# Reshaping a minibinder against a sulfur carrier protein

An exposed phenylalanine marked the binding site on the molybdopterin synthase sulfur carrier subunit from Coemansia, lying among hydrophobic strand residues with charged neighbours. Every complex described here was modelled, so structures and binding outcomes alike are predictions rather than measurements.

Target sequence: MVEFKALYFASARDAALGKQSEILQVAGKQPVTLAAAVECIKATYPKMEPVLTSAMVALNETYCDQDDMASTEVKDRDTVAIIPPVSGG

Starting minibinder: DISIFLKMIKKKFKELKKVEGDEKEFLKKAKKLIKEMKKELKKLAKEKGADTKVYQSLFTLLSDAEKNPDVEGVIFLFQLLKKMIKILAKQ

Backbone model:
Amino acid sequence: MVEFKALYFASARDAALGKQSEILQVAGKQPVTLAAAVECIKATYPKMEPVLTSAMVALNETYCDQDDMASTEVKDRDTVAIIPPVSGG
Amino acid sequence: DISIFLKMIKKKFKELKKVEGDEKEFLKKAKKLIKEMKKELKKLAKEKGADTKVYQSLFTLLSDAEKNPDVEGVIFLFQLLKKMIKILAKQ
Repeated sequence: MVEFKALYFASARDAALGKQSEILQVAGKQPVTLAAAVECIKATYPKMEPVLTSAMVALNETYCDQDDMASTEVKDRDTVAIIPPVSGG
Repeated sequence: DISIFLKMIKKKFKELKKVEGDEKEFLKKAKKLIKEMKKELKKLAKEKGADTKVYQSLFTLLSDAEKNPDVEGVIFLFQLLKKMIKILAKQ
């Protein structure tokens, strides 16, 4: 089981019921991927799904391309940030 | 330019870390710095004609941190900003 810290910015924070950060857990015996961590966030906050369609995702202060999320490992105490690219302009 | 902006980020973040243990002082200084950085980033983006997703997301981060400051979020913001500006400077 991997614990990671989720950070929510702008409309992502609104989708997370106003939380700026929280600790989430993803169960798994094999390397937990960034894609799996994002799915955990979606399952926790359904309103996050439309936000994530256009959001950039960062792992430990580095933006991660959507194409790389399924092959990017999330380790214990990693930080996953949800950063909408244009929310309010 | 971008290298001047990166130098400012590094210097100001180092000073900010010195007061990390005092949440009120940290956030007070951070808010001032965020306003300054928004101004500089806006000027840089206008000069370069940059309207990329990266610049937009950086403006989103800075504006959100200004409105809803949090020690952990501010540290993440400056670390991300430093890394992204360094990458942009190579282009």

Binder helix 3 laid L61 against target F9 and I83 and paired D64 with target R13. Helix 4 set F76 against target L7 and F9, while its E72 and K83 formed salt bridges with target K5 and E61, respectively. Each step changed binder residues in the reference, the best design so far.

## 1. F76H, L80F, K83N

With F76H, L80F and K83N, the modelled interface held roughly level, and the reference stayed. H76 lacked steady contacts, and the salt bridges to target K5 and E61 disappeared. However, the binder shifted, bringing F80 onto target L7, F9 and A81, where it may have substituted for the lost F76.

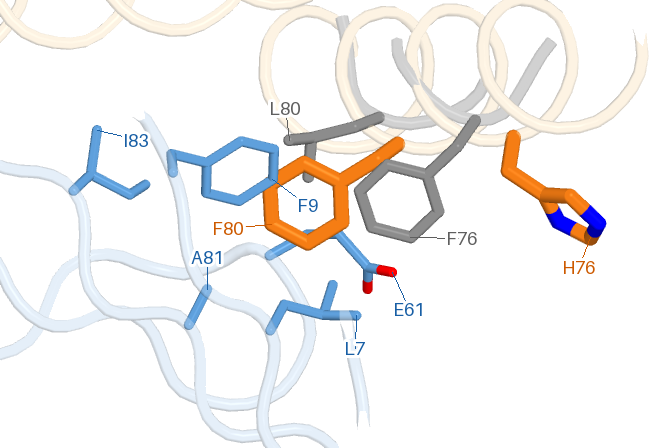
L80F and F76H near target L7, F9 and A81, with the old binder laid onto the new pose (old side chains gray, new orange, target blue). Each close-up shows one of several predicted models, with close polar atoms joined by dashes; the text goes by what most predictions agree on, which may be fewer bonds.

## 2. L58W, F76K, K83T

L58W, F76K and K83T were expected to give a far weaker binder. No reliable pose emerged, so contacts could not explain why. Placing lysine's charge against the target's hydrophobic strands was one plausible cost.

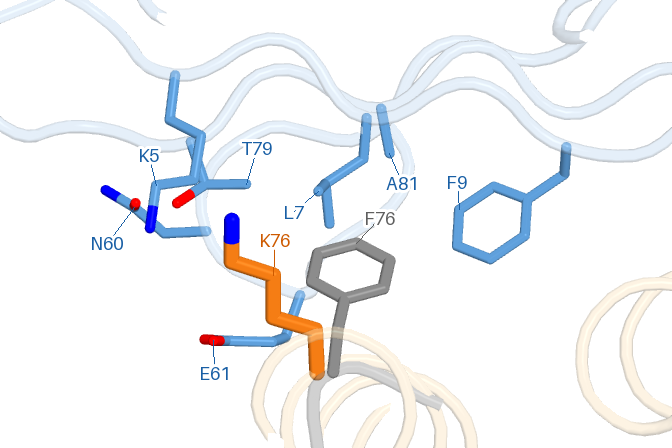
F76K laid onto the earlier pose, near target L7, F9 and A81.

## 3. V54E, L80F, I87K

The modelled interface improved with V54E, L80F and I87K, which all entered the reference. F80 kept leucine's contacts with target E61 and Y63 and added M56, A58 and I83, suggesting that the larger ring filled space beside binder F76. From previously unengaged positions, K87 reached target Y63 and E54 grazed target M56, so the credit could not be assigned to one change.

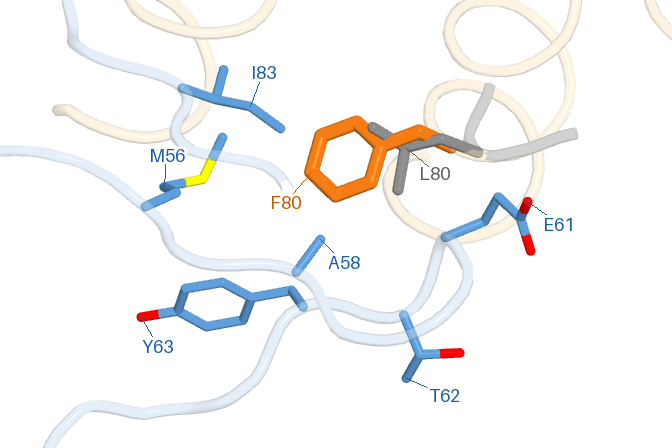
L80F among target M56, A58, E61, Y63 and I83.

## 4. A65M, F76H, K83N

After A65M, F76H and K83N, the modelled interface deteriorated. H76 kept target L7 and hydrogen-bonded to E61, but lost F9, A58, A81 and I83; a smaller, polar ring probably suited this patch poorly. N83 bonded to the backbone of target E61 instead of N60, and M65 only brushed target R13 and Q20.

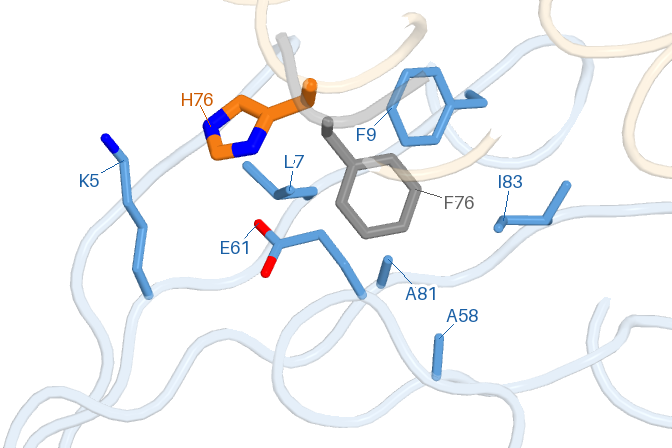
F76H beside target L7, F9, E61 and A81.

## 5. T60M, Q79Y, F80Y

A weaker binder was expected from T60M, Q79Y and F80Y. On helix 3, T60 had touched target P85 and hydrogen-bonded to the V86 backbone; methionine, lacking a hydroxyl, met target A10 instead. Y79 stayed against target E61, while Y80 lost target M56 and Y63. Either set of losses could have mattered.

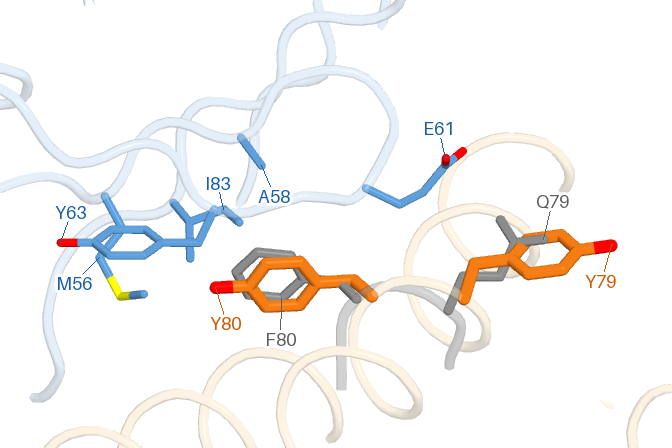
F80Y and Q79Y near target M56, E61 and Y63.

## 6. K53R, K83N, I85T

K53R, K83N and I85T made the modelled interface deteriorate. R53 gained hydrogen bonds to the target backbone at S54 and A55, and position 85 remained out of contact. N83 still bonded to target T62, but removed a positive charge beside target E61, which may have outweighed the new bonds.

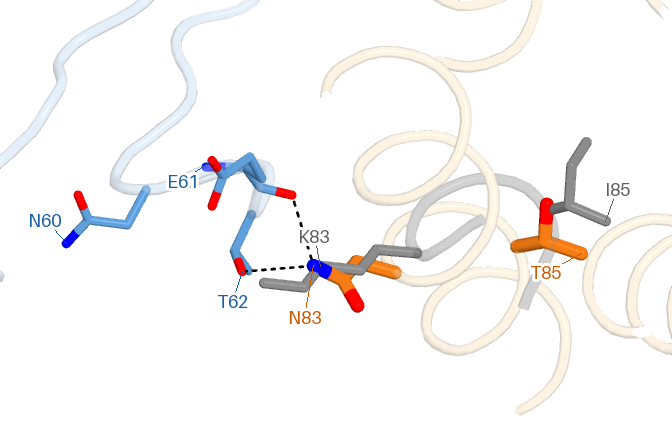
K83N and I85T, shown with target N60, E61 and T62.

## 7. S57V, N68W, M84Y

The design carrying S57V, N68W and M84Y was expected to be a weaker binder. In the binder's loop, W68 left target R13 for Y8, F9 and Q20. Y84 traded target Y63 for M56, which V57 also touched. Binder L61 lost target F9 and binder E72 its bond to target S21, suggesting that the added bulk unsettled existing contacts.

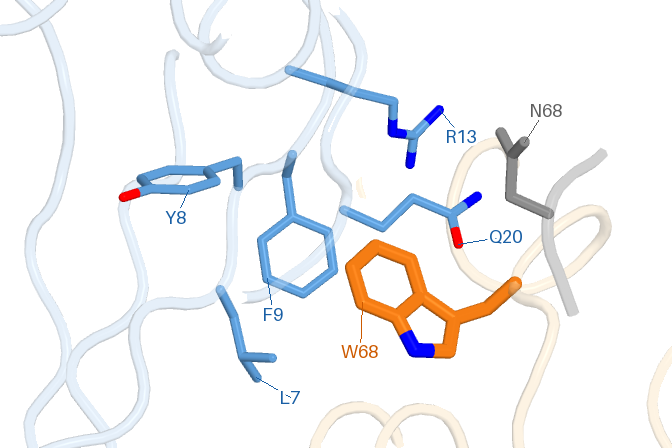
N68W near target Y8, F9, R13 and Q20, with the old binder laid onto the new pose.

## 8. F13L, S57A, D70S

With F13L, S57A and D70S, the modelled interface improved greatly, and this became the reference. A57 touched target I83 as well as M56, plausibly because a small, nonpolar, helix-favoring residue suited that spot. S70 hydrogen-bonded to target Q20, where aspartate had merely rested. L13, in helix 1, made no steady target contact, so any contribution was probably indirect.

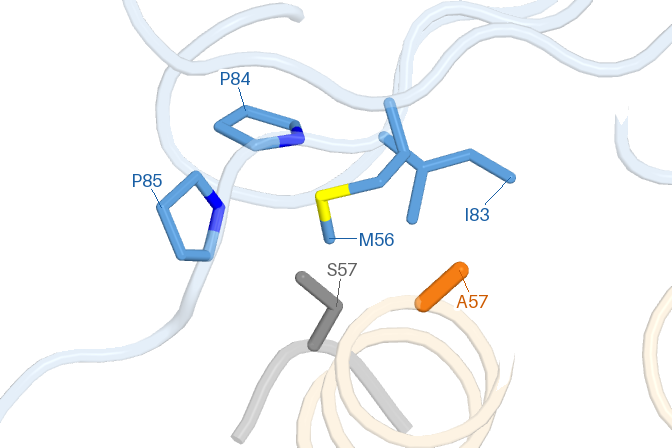
S57A beside target M56, I83, P84 and P85.

## 9. D51N, E54L, A57V

D51N, E54L and A57V produced what was expected to be a much weaker binder. L54 lost target Y63, as did binder K53, while loop position 51 stayed unengaged. V57 added contact with target P85, but its branched side chain may have fitted the helix and the available space less well than alanine.

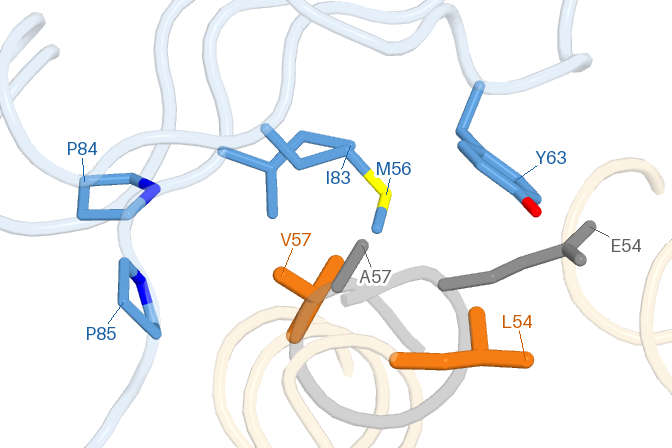
A57V and E54L near target M56, Y63, I83 and P85.

## 10. E54D, L61K, E72Q

The modelled interface deteriorated sharply under E54D, L61K and E72Q. The binder could not be placed with confidence, leaving the cause uncertain. Lysine put a charge where leucine had covered target F9 and I83, and glutamine removed the charge that had paired with target K5.

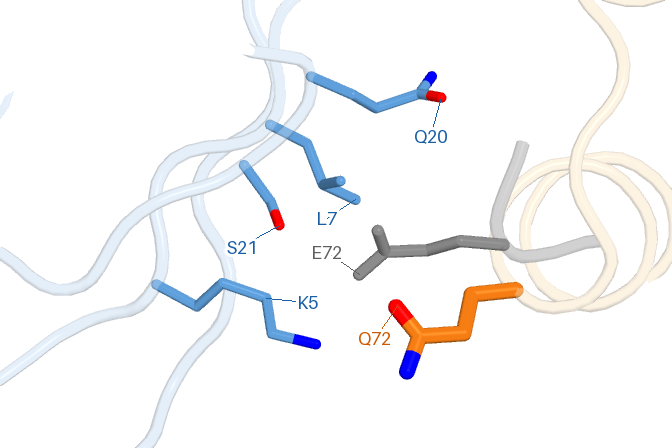
E72Q laid onto the earlier pose, near target K5, L7 and S21.

## 11. E72A, F80L, K83N

A far weaker binder was predicted for E72A, F80L and K83N. A72 gave up target K5, L7 and S21, L80 lost target A58 and Y63, and N83 could not form a salt bridge with target E61. Helix 4 thus shed both charge pairing and packing, probably a combined cost.

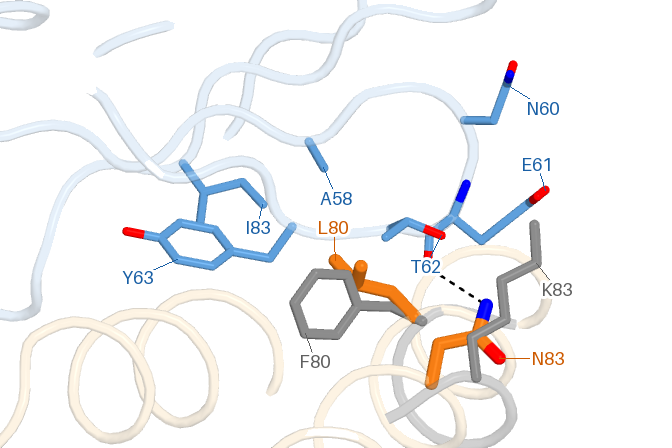
F80L and K83N beside target A58, N60, E61 and Y63.

## 12. L58A, N68H, Q79K

L58A, N68H and Q79K improved the modelled interface and were carried forward. The contacts offered little explanation: binder position 58 stayed unengaged, H68 still lay against target R13, and K79 against target E61. Extra positive charge near that glutamate may have helped.

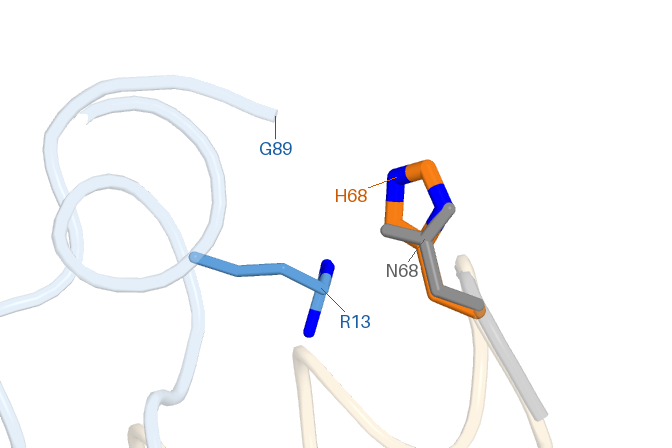
N68H with target R13 and G89.

## 13. K53R, F76H, M84A

Following K53R, F76H and M84A, the modelled interface deteriorated severely. R53 exchanged target Y63 for a salt bridge with target D65, and A84 only skimmed Y63. H76 retained target L7 but lost F9, E61 and A81, echoing step 4 and making it the likeliest cause.

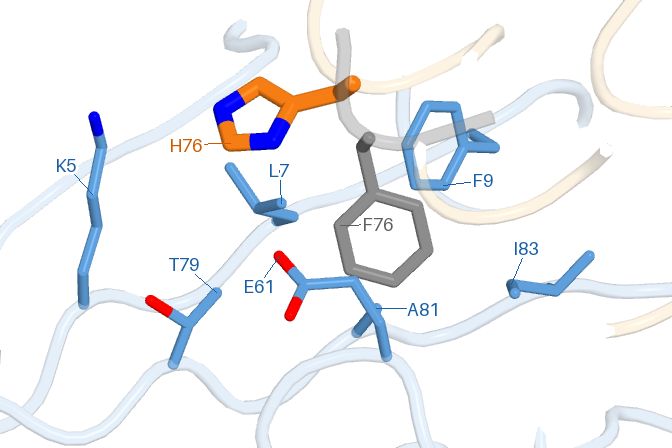
F76H near target L7, F9, E61 and A81.

## 14. T60S, K79R, F80H

The variant with T60S, K79R and F80H was expected to bind far more weakly. S60 preserved hydrogen bonds to the target backbone at P84 and V86 but, without threonine's methyl group, lost packing against I83 and V86. R79 remained on target E61, whereas H80 scarcely reached the target. Reduced nonpolar contact probably lay behind the decline.

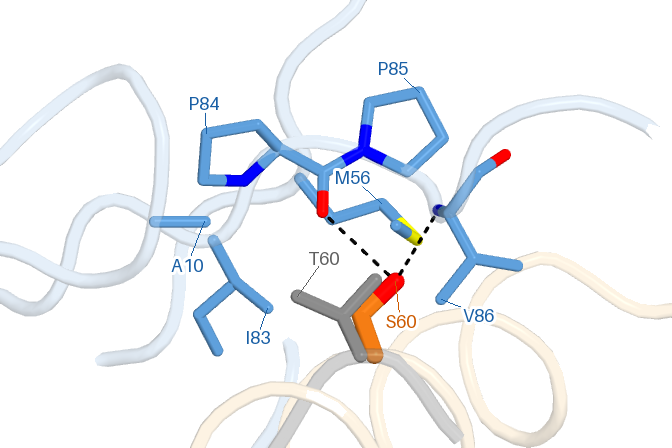
T60S beside target I83, P84 and V86.

## 15. S70R, E72D, F76W

S70R, E72D and F76W brought a large deterioration in the modelled interface. W76 extended onto target A58 and I83, but R70 lost the hydrogen bond to target Q20. D72 kept its charge yet hardly reached target K5 and S21, suggesting that glutamate's length mattered too.

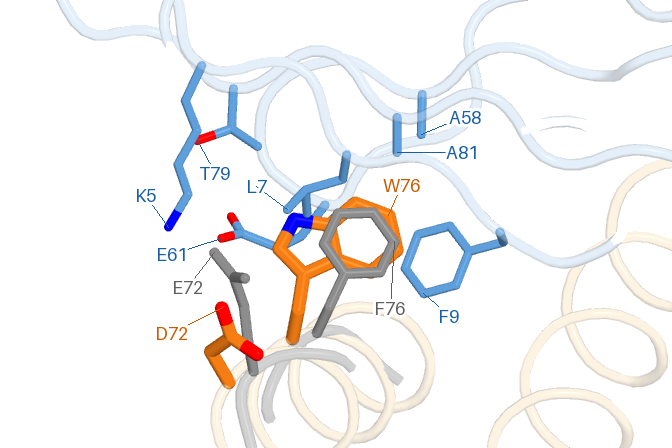
F76W and E72D near target K5, L7, F9 and A58.

## 16. K67N, E72S, F80M

With K67N, E72S and F80M, a much weaker binder was expected. Position 67 made no steady contact before or after. S72 lost target K5, L7 and S21, and M80 traded target A58 and Y63 for I83. Serine was probably too short, and flexible methionine may have replaced the flat ring poorly.

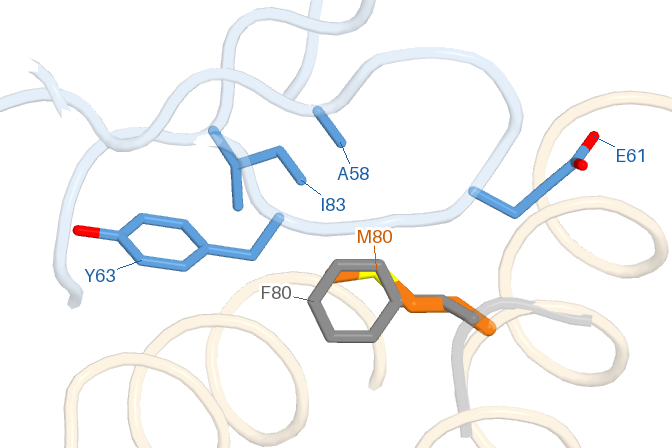
F80M among target A58, E61, Y63 and I83.

## What this target wants from a binder

The best design came from step 12 and was expected to be a far stronger binder than the start. It carried F13L, V54E, S57A, L58A, N68H, D70S, Q79K, L80F and I87K.

Final sequence: DISIFLKMIKKKLKELKKVEGDEKEFLKKAKKLIKEMKKELKKLAKEKGADTKEYQAAFTLLSDAEKHPSVEGVIFLFKFLKKMIKKLAKQ

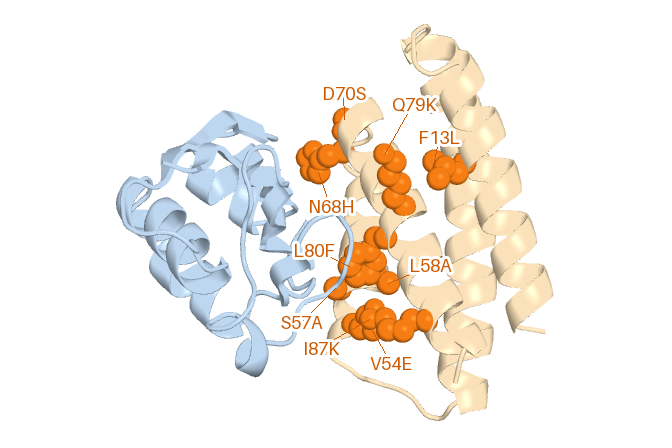
The whole final complex, with the target pale blue, the binder pale orange and side chains differing from the start as orange spheres.

Because changes came in groups, individual preferences remained inferences. The predictions favored a nonpolar binder centre: phenylalanine at 76 over target L7 and F9, another at 80 against target A58 and Y63, leucine at 61 and a small alanine at 57. Threonine at 60 supplied both packing and hydrogen bonds to the target backbone.

Around that centre, they favored complementary polar residues: binder E72 reaching target K5, D64 pairing with target R13, S70 bonding to target Q20, and K79 and K83 flanking target E61. They generally disfavored charged or more polar replacements at 61, 76 and 80, valine at 57, loss of the ring at 80, and shorter or uncharged side chains at 72 and 83.